How do you grip a surface where aromatic and aliphatic side chains lie among acidic ones? Covering the greasy parts is rewarding, but taking water away from a carboxylate is costly unless a polar partner replaces it. That is the problem posed by this site on a DUF2691 family protein from Priestia.

The target sequence: MSMRYCIKDYRTSIDPHLLRTFFSHTKISITDYNWIFSDLTAYASKGNQELEESIFCQDNFILTGQELDELLKNEEVVVIFGVMVAVKENLNIKDIEQLPVIEYNDHYWEEGYVSPIKNAVMEIGFFDGELIVVTTDDQSVVETLKRNVFNFPNLISFKDYLES

The starting minibinder, 81 residues long: GREEKLRIMRKGSFRGMREILAKAPNPARHLKIYLAKPKNDKIPDEIKARGFVLIDRIENEDLTDEELKELIDEFFDLVEQ

The two are predicted to dock like this:
Amino acid sequence: MSMRYCIKDYRTSIDPHLLRTFFSHTKISITDYNWIFSDLTAYASKGNQELEESIFCQDNFILTGQELDELLKNEEVVVIFGVMVAVKENLNIKDIEQLPVIEYNDHYWEEGYVSPIKNAVMEIGFFDGELIVVTTDDQSVVETLKRNVFNFPNLISFKDYLES
Amino acid sequence: GREEKLRIMRKGSFRGMREILAKAPNPARHLKIYLAKPKNDKIPDEIKARGFVLIDRIENEDLTDEELKELIDEFFDLVEQ
Repeated sequence: MSMRYCIKDYRTSIDPHLLRTFFSHTKISITDYNWIFSDLTAYASKGNQELEESIFCQDNFILTGQELDELLKNEEVVVIFGVMVAVKENLNIKDIEQLPVIEYNDHYWEEGYVSPIKNAVMEIGFFDGELIVVTTDDQSVVETLKRNVFNFPNLISFKDYLES
Repeated sequence: GREEKLRIMRKGSFRGMREILAKAPNPARHLKIYLAKPKNDKIPDEIKARGFVLIDRIENEDLTDEELKELIDEFFDLVEQ
């Protein structure tokens, strides 16, 4: 039974377009996890043709927390669509049976949705450059979000978001 | 409300993506990458060919911001069918 929360760009300092800003405002650790990226549409906002034609032309890949932290120190990464999953395990992308899909996927928005990634600590969905959805079984993740999201009215349960 | 939000998320008329890409440093490159991504391999070749015509216009014409946005909207109206 996964908890699902939304972060909405609602007159706030959180800019869901910029991935470094997401981490700085939520205080989610980058380096504590390995990060599975899936269904990704992203780019470097200051322009980086090499990066965009290598990593961002792929839909799915894994970065260690150290690799992701270094990427975000050097590039302003904008995520338009995609899913990021935090895991403690060291995995190869080719060994993952099912990867999350957020773009054009009805199941992502069902109340019973759970991450298809076994042992996911959290799954972070980026939708259309505006909405972020966090899915987790870990209460400490929820408490981290509640403590740190700058304008609390912008952190609401997925159920409340749908009904608002 | 609920039904309207679910309809938008499922149907995929993605205004945010179109606005973000219109402001990107090189919109044409991003649209080329979009068509090349494996998740978009299901787009028929004839639709992709028409998409590349729009990309060529975006890359090579001297466009106002509004004209660029119109071409990006036309591109996504075409490929999101």

Every structure and binding outcome here is computed, and none is measured. Each design is compared with the reference, meaning the best design so far, and mutations are always in the binder.

Problem: What happens when K39F puts an aromatic ring in place of a loop lysine?

Solution: Predicted affinity decreases sharply. In the reference, Lys39 forms salt bridges with the target's Asp39 and Glu103, and hydrogen bonds to its Thr41 and the backbone of Asp39. Phenylalanine has neither charge nor a side-chain donor, so it probably leaves this acidic patch unsatisfied. The mutant cannot be placed reliably on the target, so its contacts are unknown.

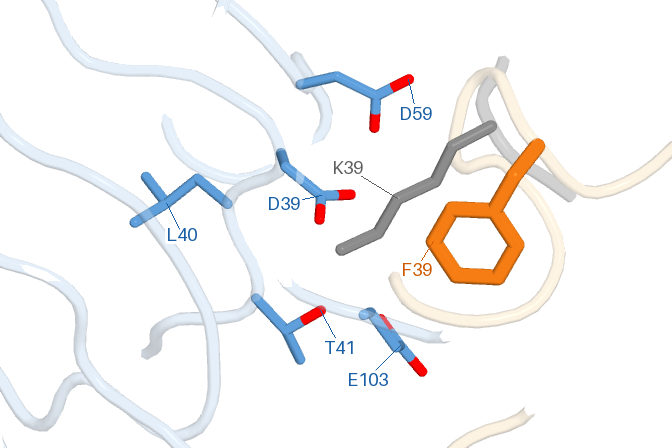
K39F laid onto the earlier design's pose, with the old side chain gray, the new one orange and target residues, including Asp39, Thr41, Asp59 and Glu103, blue. In every panel, a dashed line is a polar contact in that particular model; a bond that most other predictions lack is treated as absent in the text.

Problem: How does L21M, a swap of one nonpolar residue for another in helix 2, fare?

Solution: It ranks better and becomes the reference. Met21 rests against the target's Ile80, as leucine did, while the binder's Met9 gains contact with target Tyr161 and Leu162. A flexible, unbranched chain may let the binder settle more comfortably, though the local contact alone does not explain the gain.

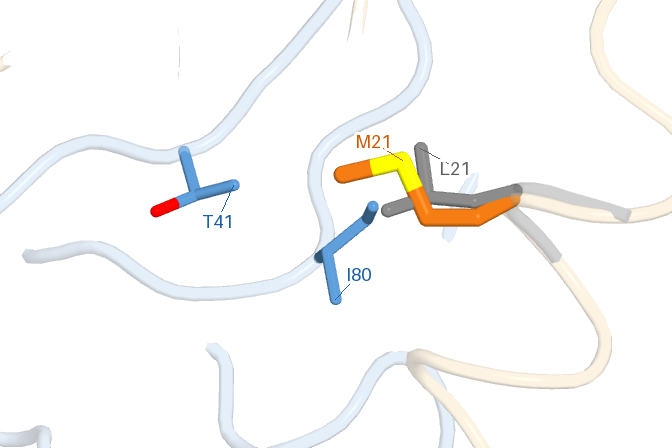
L21M beside target Thr41 and Ile80.

Problem: What does L6Q do by making a position in helix 1 polar?

Solution: Predicted affinity is about the same, so Leu6 stays. The leucine lies against the target's Leu162, whereas glutamine hydrogen bonds to the backbone of target Trp109. One interaction appears to compensate for the other.

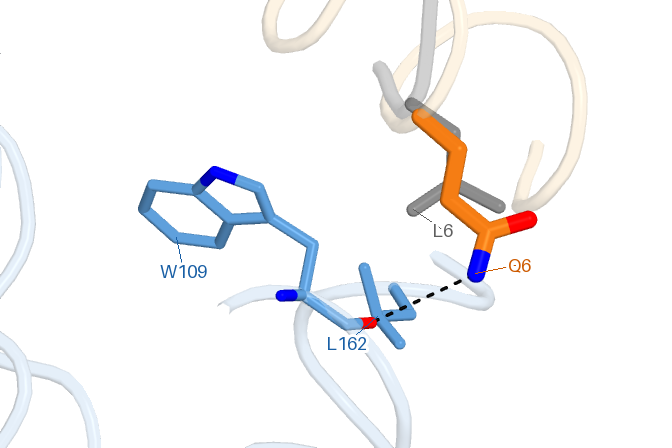
L6Q with target Trp109 and Leu162.

Problem: R2K keeps the positive charge at the start of helix 1, but does the shape matter?

Solution: The calculation has no real preference, and Arg2 is retained. Both residues touch the target's Leu162 and share a backbone-to-backbone hydrogen bond with it, which needs no particular side-chain tip.

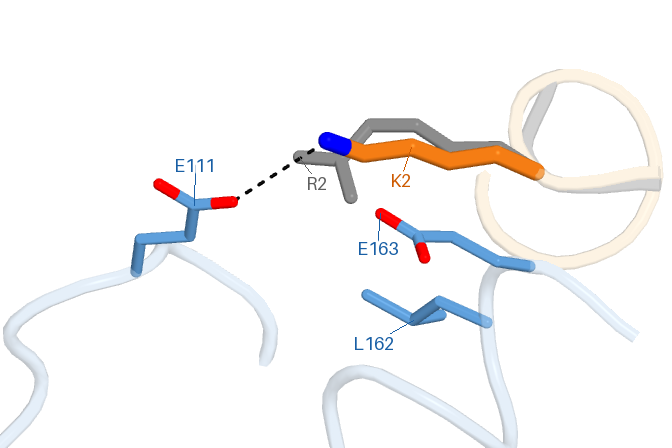
R2K near target Glu111, Leu162 and Glu163.

Problem: What follows from K37E, a charge reversal in the loop after helix 3?

Solution: The mutation is predicted to destabilize the complex and is dropped. Lys37 donates hydrogen bonds to the target backbone at Leu40, Phe56 and Gln58, and pairs with target Asp59. Glutamate hydrogen bonds to target Thr41 instead. That is probably a poor exchange, since a carboxylate can neither donate to backbone carbonyls nor balance an acidic neighbor.

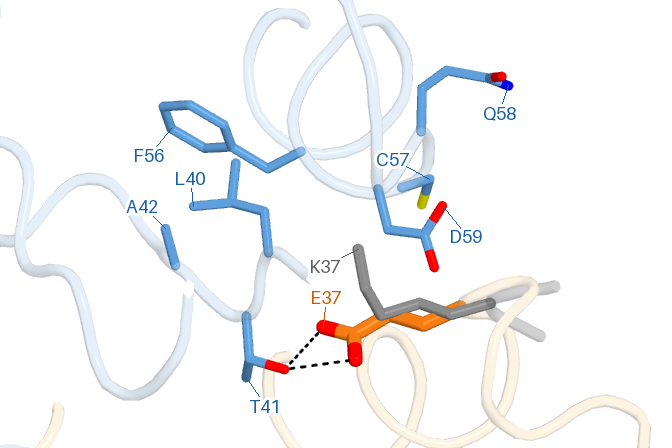
K37E among target Leu40, Thr41, Phe56, Gln58 and Asp59.

Problem: How does the complex respond to E19F, which trades an acid in helix 2 for a ring?

Solution: The ranking hardly moves, and the reference stands. Neither side chain makes a lasting contact with the target in this comparison, so the added hydrophobic surface seems to go unused.

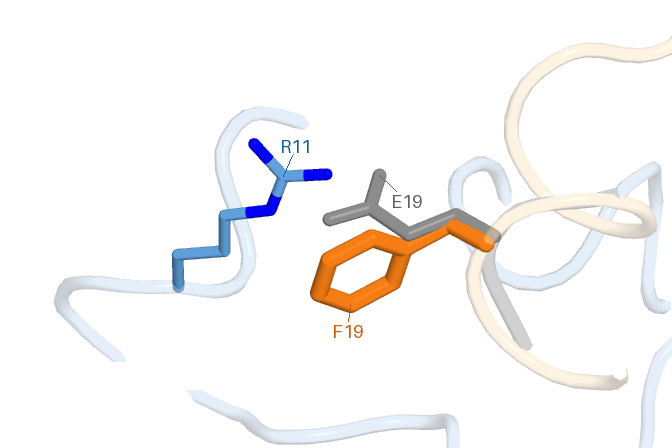
E19F and target Arg11.

Problem: What if I20S makes a bulky residue in helix 2 small and polar?

Solution: The design ranks about level and is not carried forward. Ile20 contacts the target's His17, Tyr43, Ile80 and Gly129. Serine keeps only the Ile80 contact and a backbone hydrogen bond to Tyr43. Other contacts come and go, with the binder's Gly12 gaining a hydrogen bond to target Tyr104 and its Met17 reaching target Thr41, which may offset the lost packing.

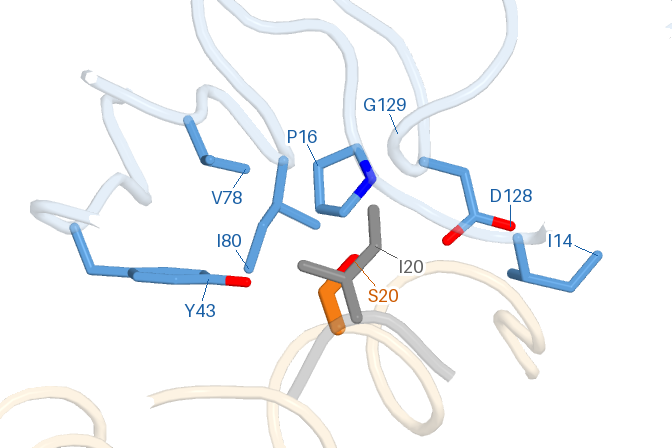
I20S with target Tyr43, Ile80 and Gly129.

Problem: R15N removes a positive charge at the start of helix 2. What is the effect?

Solution: Predicted affinity is essentially unchanged, and Arg15 remains. Its backbone hydrogen bond to the target's Asp128 fades to a glancing contact with asparagine, suggesting that this particular bond is dispensable.

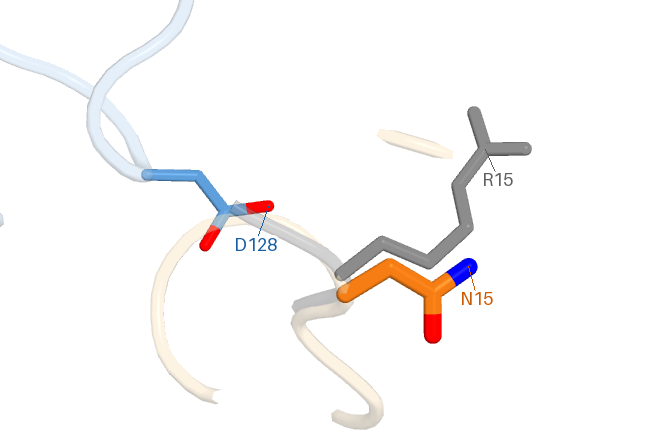
R15N next to target Asp128.

Problem: How does M17F, replacing a flexible chain in helix 2 with a rigid ring, compare?

Solution: Predicted affinity increases, and L21M/M17F is now the reference. Phe17 keeps methionine's packing against the target's Ile80 and Phe81 and its backbone hydrogen bond to Asp128, and also reaches target Thr41. Nearby, the binder's Met21 meets target Tyr43 and its Tyr34 meets Thr41, although its Phe14 loses touch with target Phe127 and Asp128. The broad ring plausibly covers this largely nonpolar patch more fully.

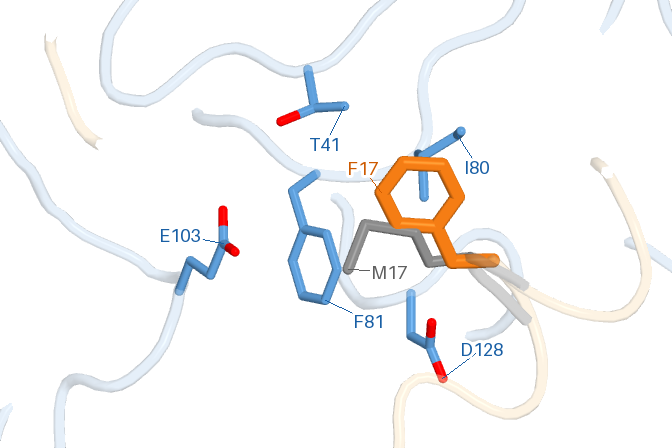
M17F with target Thr41, Ile80, Phe81 and Asp128.

Problem: What comes of E80D, which shortens an acidic residue near the binder's C-terminus?

Solution: It is neutral in the calculation and is not kept. Glu80 only grazes the target's Tyr104, while aspartate hydrogen bonds to it. A bond made by a chain end may gain little over bonding to water.

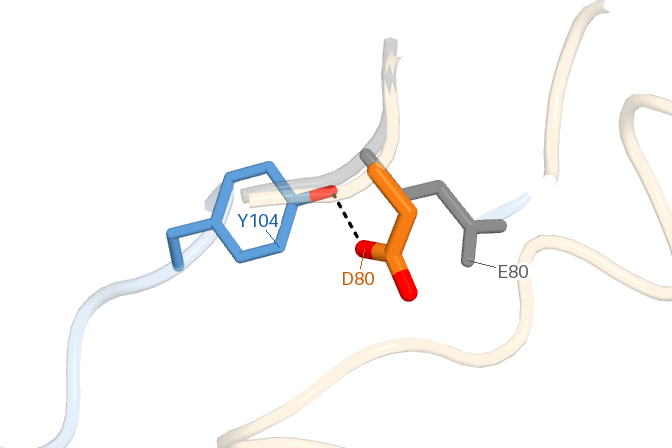
E80D beside target Tyr104.

Problem: F14I exchanges an aromatic residue for a branched one in the loop before helix 2. How does it rank?

Solution: It ranks worse, so Phe14 stays. The ring lies against the target's Phe81, Glu103 and Tyr104. Isoleucine gives up that packing and makes only a backbone hydrogen bond to target Asp128, and the binder's Tyr34 loses its hydrogen bond to Glu103. Hydrophobicity alone seems insufficient here without the reach and flat face of a ring.

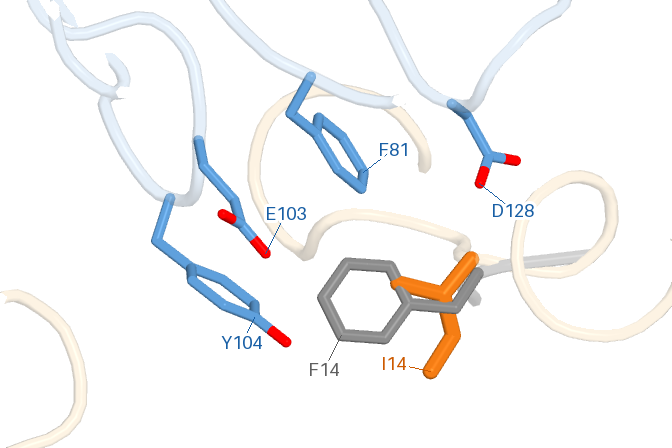
F14I among target Phe81, Glu103, Tyr104 and Asp128.

Problem: What does an aliphatic replacement in helix 2, E19L, bring?

Solution: Predicted stability holds steady, and the reference is unchanged. In this reference, Glu19 forms a salt bridge with the target's Arg11 but also sits near the like-charged target Glu130. Leucine has no persistent contact, so losing an attraction and a repulsion together may roughly cancel out.

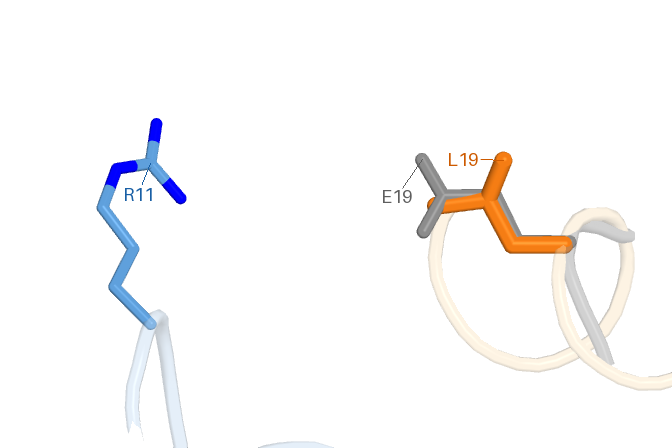
E19L and target Arg11.

Problem: What happens when G16N adds a polar side chain near the start of helix 2?

Solution: The calculation strongly disfavors it. Asn16 keeps glycine's backbone hydrogen bond to the target's Asp128, presses against that residue and target Glu130, and hydrogen bonds to the latter. Meanwhile, the binder's Arg15 loses its salt bridge to Glu130. The new contacts look attractive, but they may reflect crowding where the helix approaches the target closely. Gly16 is retained.

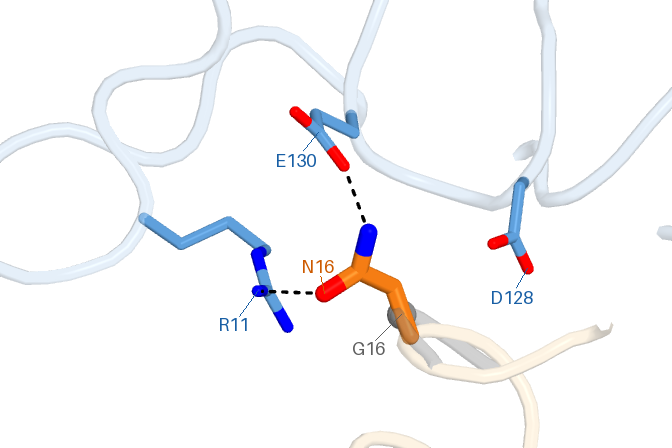
G16N with target Arg11, Asp128 and Glu130.

Problem: How does P38Y, in the loop after helix 3, affect the complex?

Solution: Predicted affinity decreases, and the mutation is set aside. Pro38 sits against the target's Asp59, which tyrosine scarcely reaches despite its size. Proline also restricts the backbone, so it may help position its binder neighbors, Lys37 and Lys39.

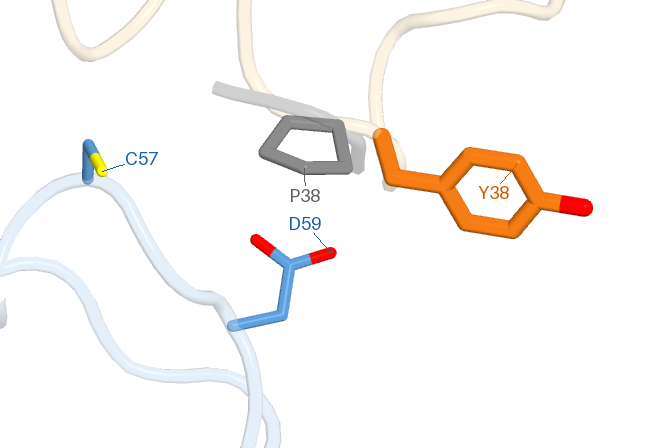
P38Y near target Cys57 and Asp59.

Problem: What about G16I, which gives the helix 2 glycine position a nonpolar side chain?

Solution: This design ranks far worse, leaving the reference in place. Ile16 contacts the target's Asp128 and Gly129, but the backbone hydrogen bonds from binder positions 16 and 17 to Asp128 disappear. The binder's Phe14 gains such a bond while losing contact with target Glu103 and Tyr104. With polar and nonpolar replacements both strongly disfavored, lack of room is the likeliest shared cause.

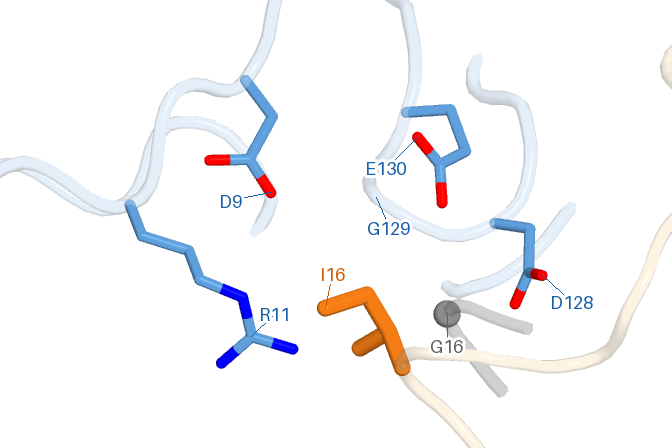
G16I with target Asp128, Gly129 and Glu130.

Problem: H30V puts a small branched side chain into helix 3. What changes?

Solution: Predicted affinity changes very little, and His30 is kept. Valine contacts the target's Tyr43 just as histidine does. Some surrounding contacts are exchanged, but the imidazole itself does not appear necessary.

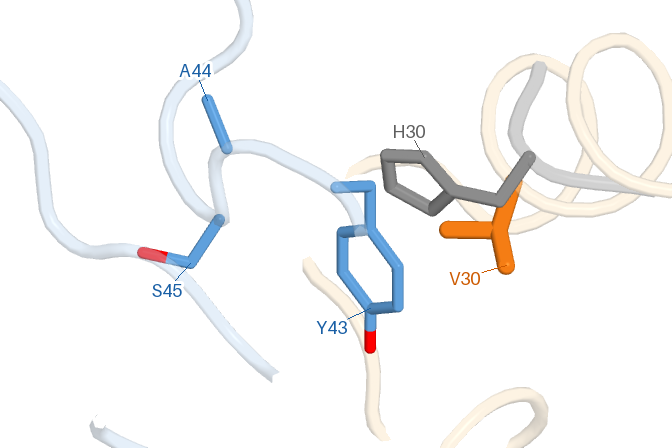
H30V beside target Tyr43, Ala44 and Ser45.

Problem: How is I33N, a nonpolar-to-polar mutation in helix 3, received?

Solution: It is neither favored nor disfavored by the calculation, and Ile33 stays. Isoleucine leans on the target's Glu52, while asparagine only brushes it. Packing against this charged residue probably contributes little.

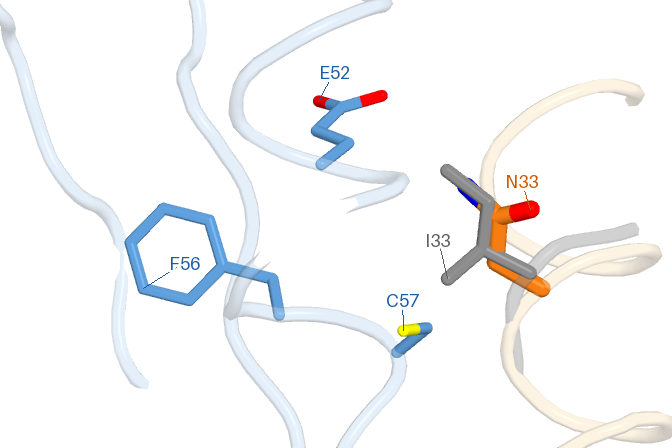
I33N with target Glu52, Phe56 and Cys57.

The best design overall is L21M/M17F, which ranks far better than the start and has a confidently predicted interface.

Its sequence: GREEKLRIMRKGSFRGFREIMAKAPNPARHLKIYLAKPKNDKIPDEIKARGFVLIDRIENEDLTDEELKELIDEFFDLVEQ

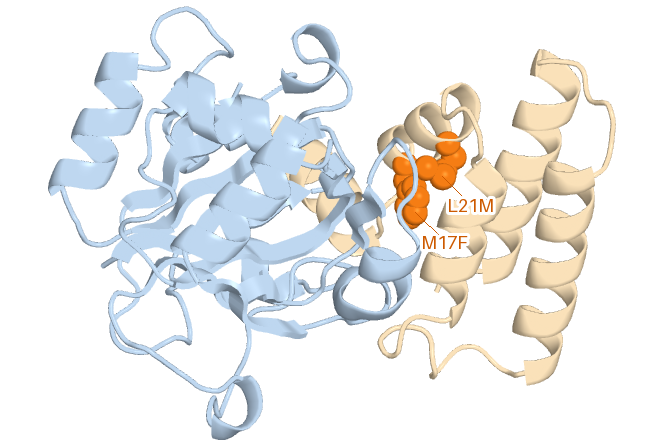
The whole final complex, with the target pale blue, the binder pale orange and the side chains changed by L21M/M17F as orange spheres.

The predictions favor a binder that covers the target's nonpolar patch with well-fitted side chains. That means an aromatic ring at binder position 17 over target Thr41, Ile80 and Phe81, and another at position 14 against target Phe81 and Tyr104. At position 21, flexible methionine is preferred to leucine. Position 16 is best left as glycine, apparently so that the backbone can approach target Asp128.

For the acidic region around target Asp39, Asp59 and Glu103, the predictions favor lysines at binder positions 37 and 39, supplying both charge and hydrogen bonds to the target backbone, with proline between them. Binder positions 2, 6, 15, 19, 20, 30, 33 and 80 tolerate the replacements tried, without a predicted gain. The changes to avoid are adding bulk at Gly16, trading the Phe14 ring for a branched chain, and disturbing the Lys37-Pro38-Lys39 loop with acidic or aromatic residues.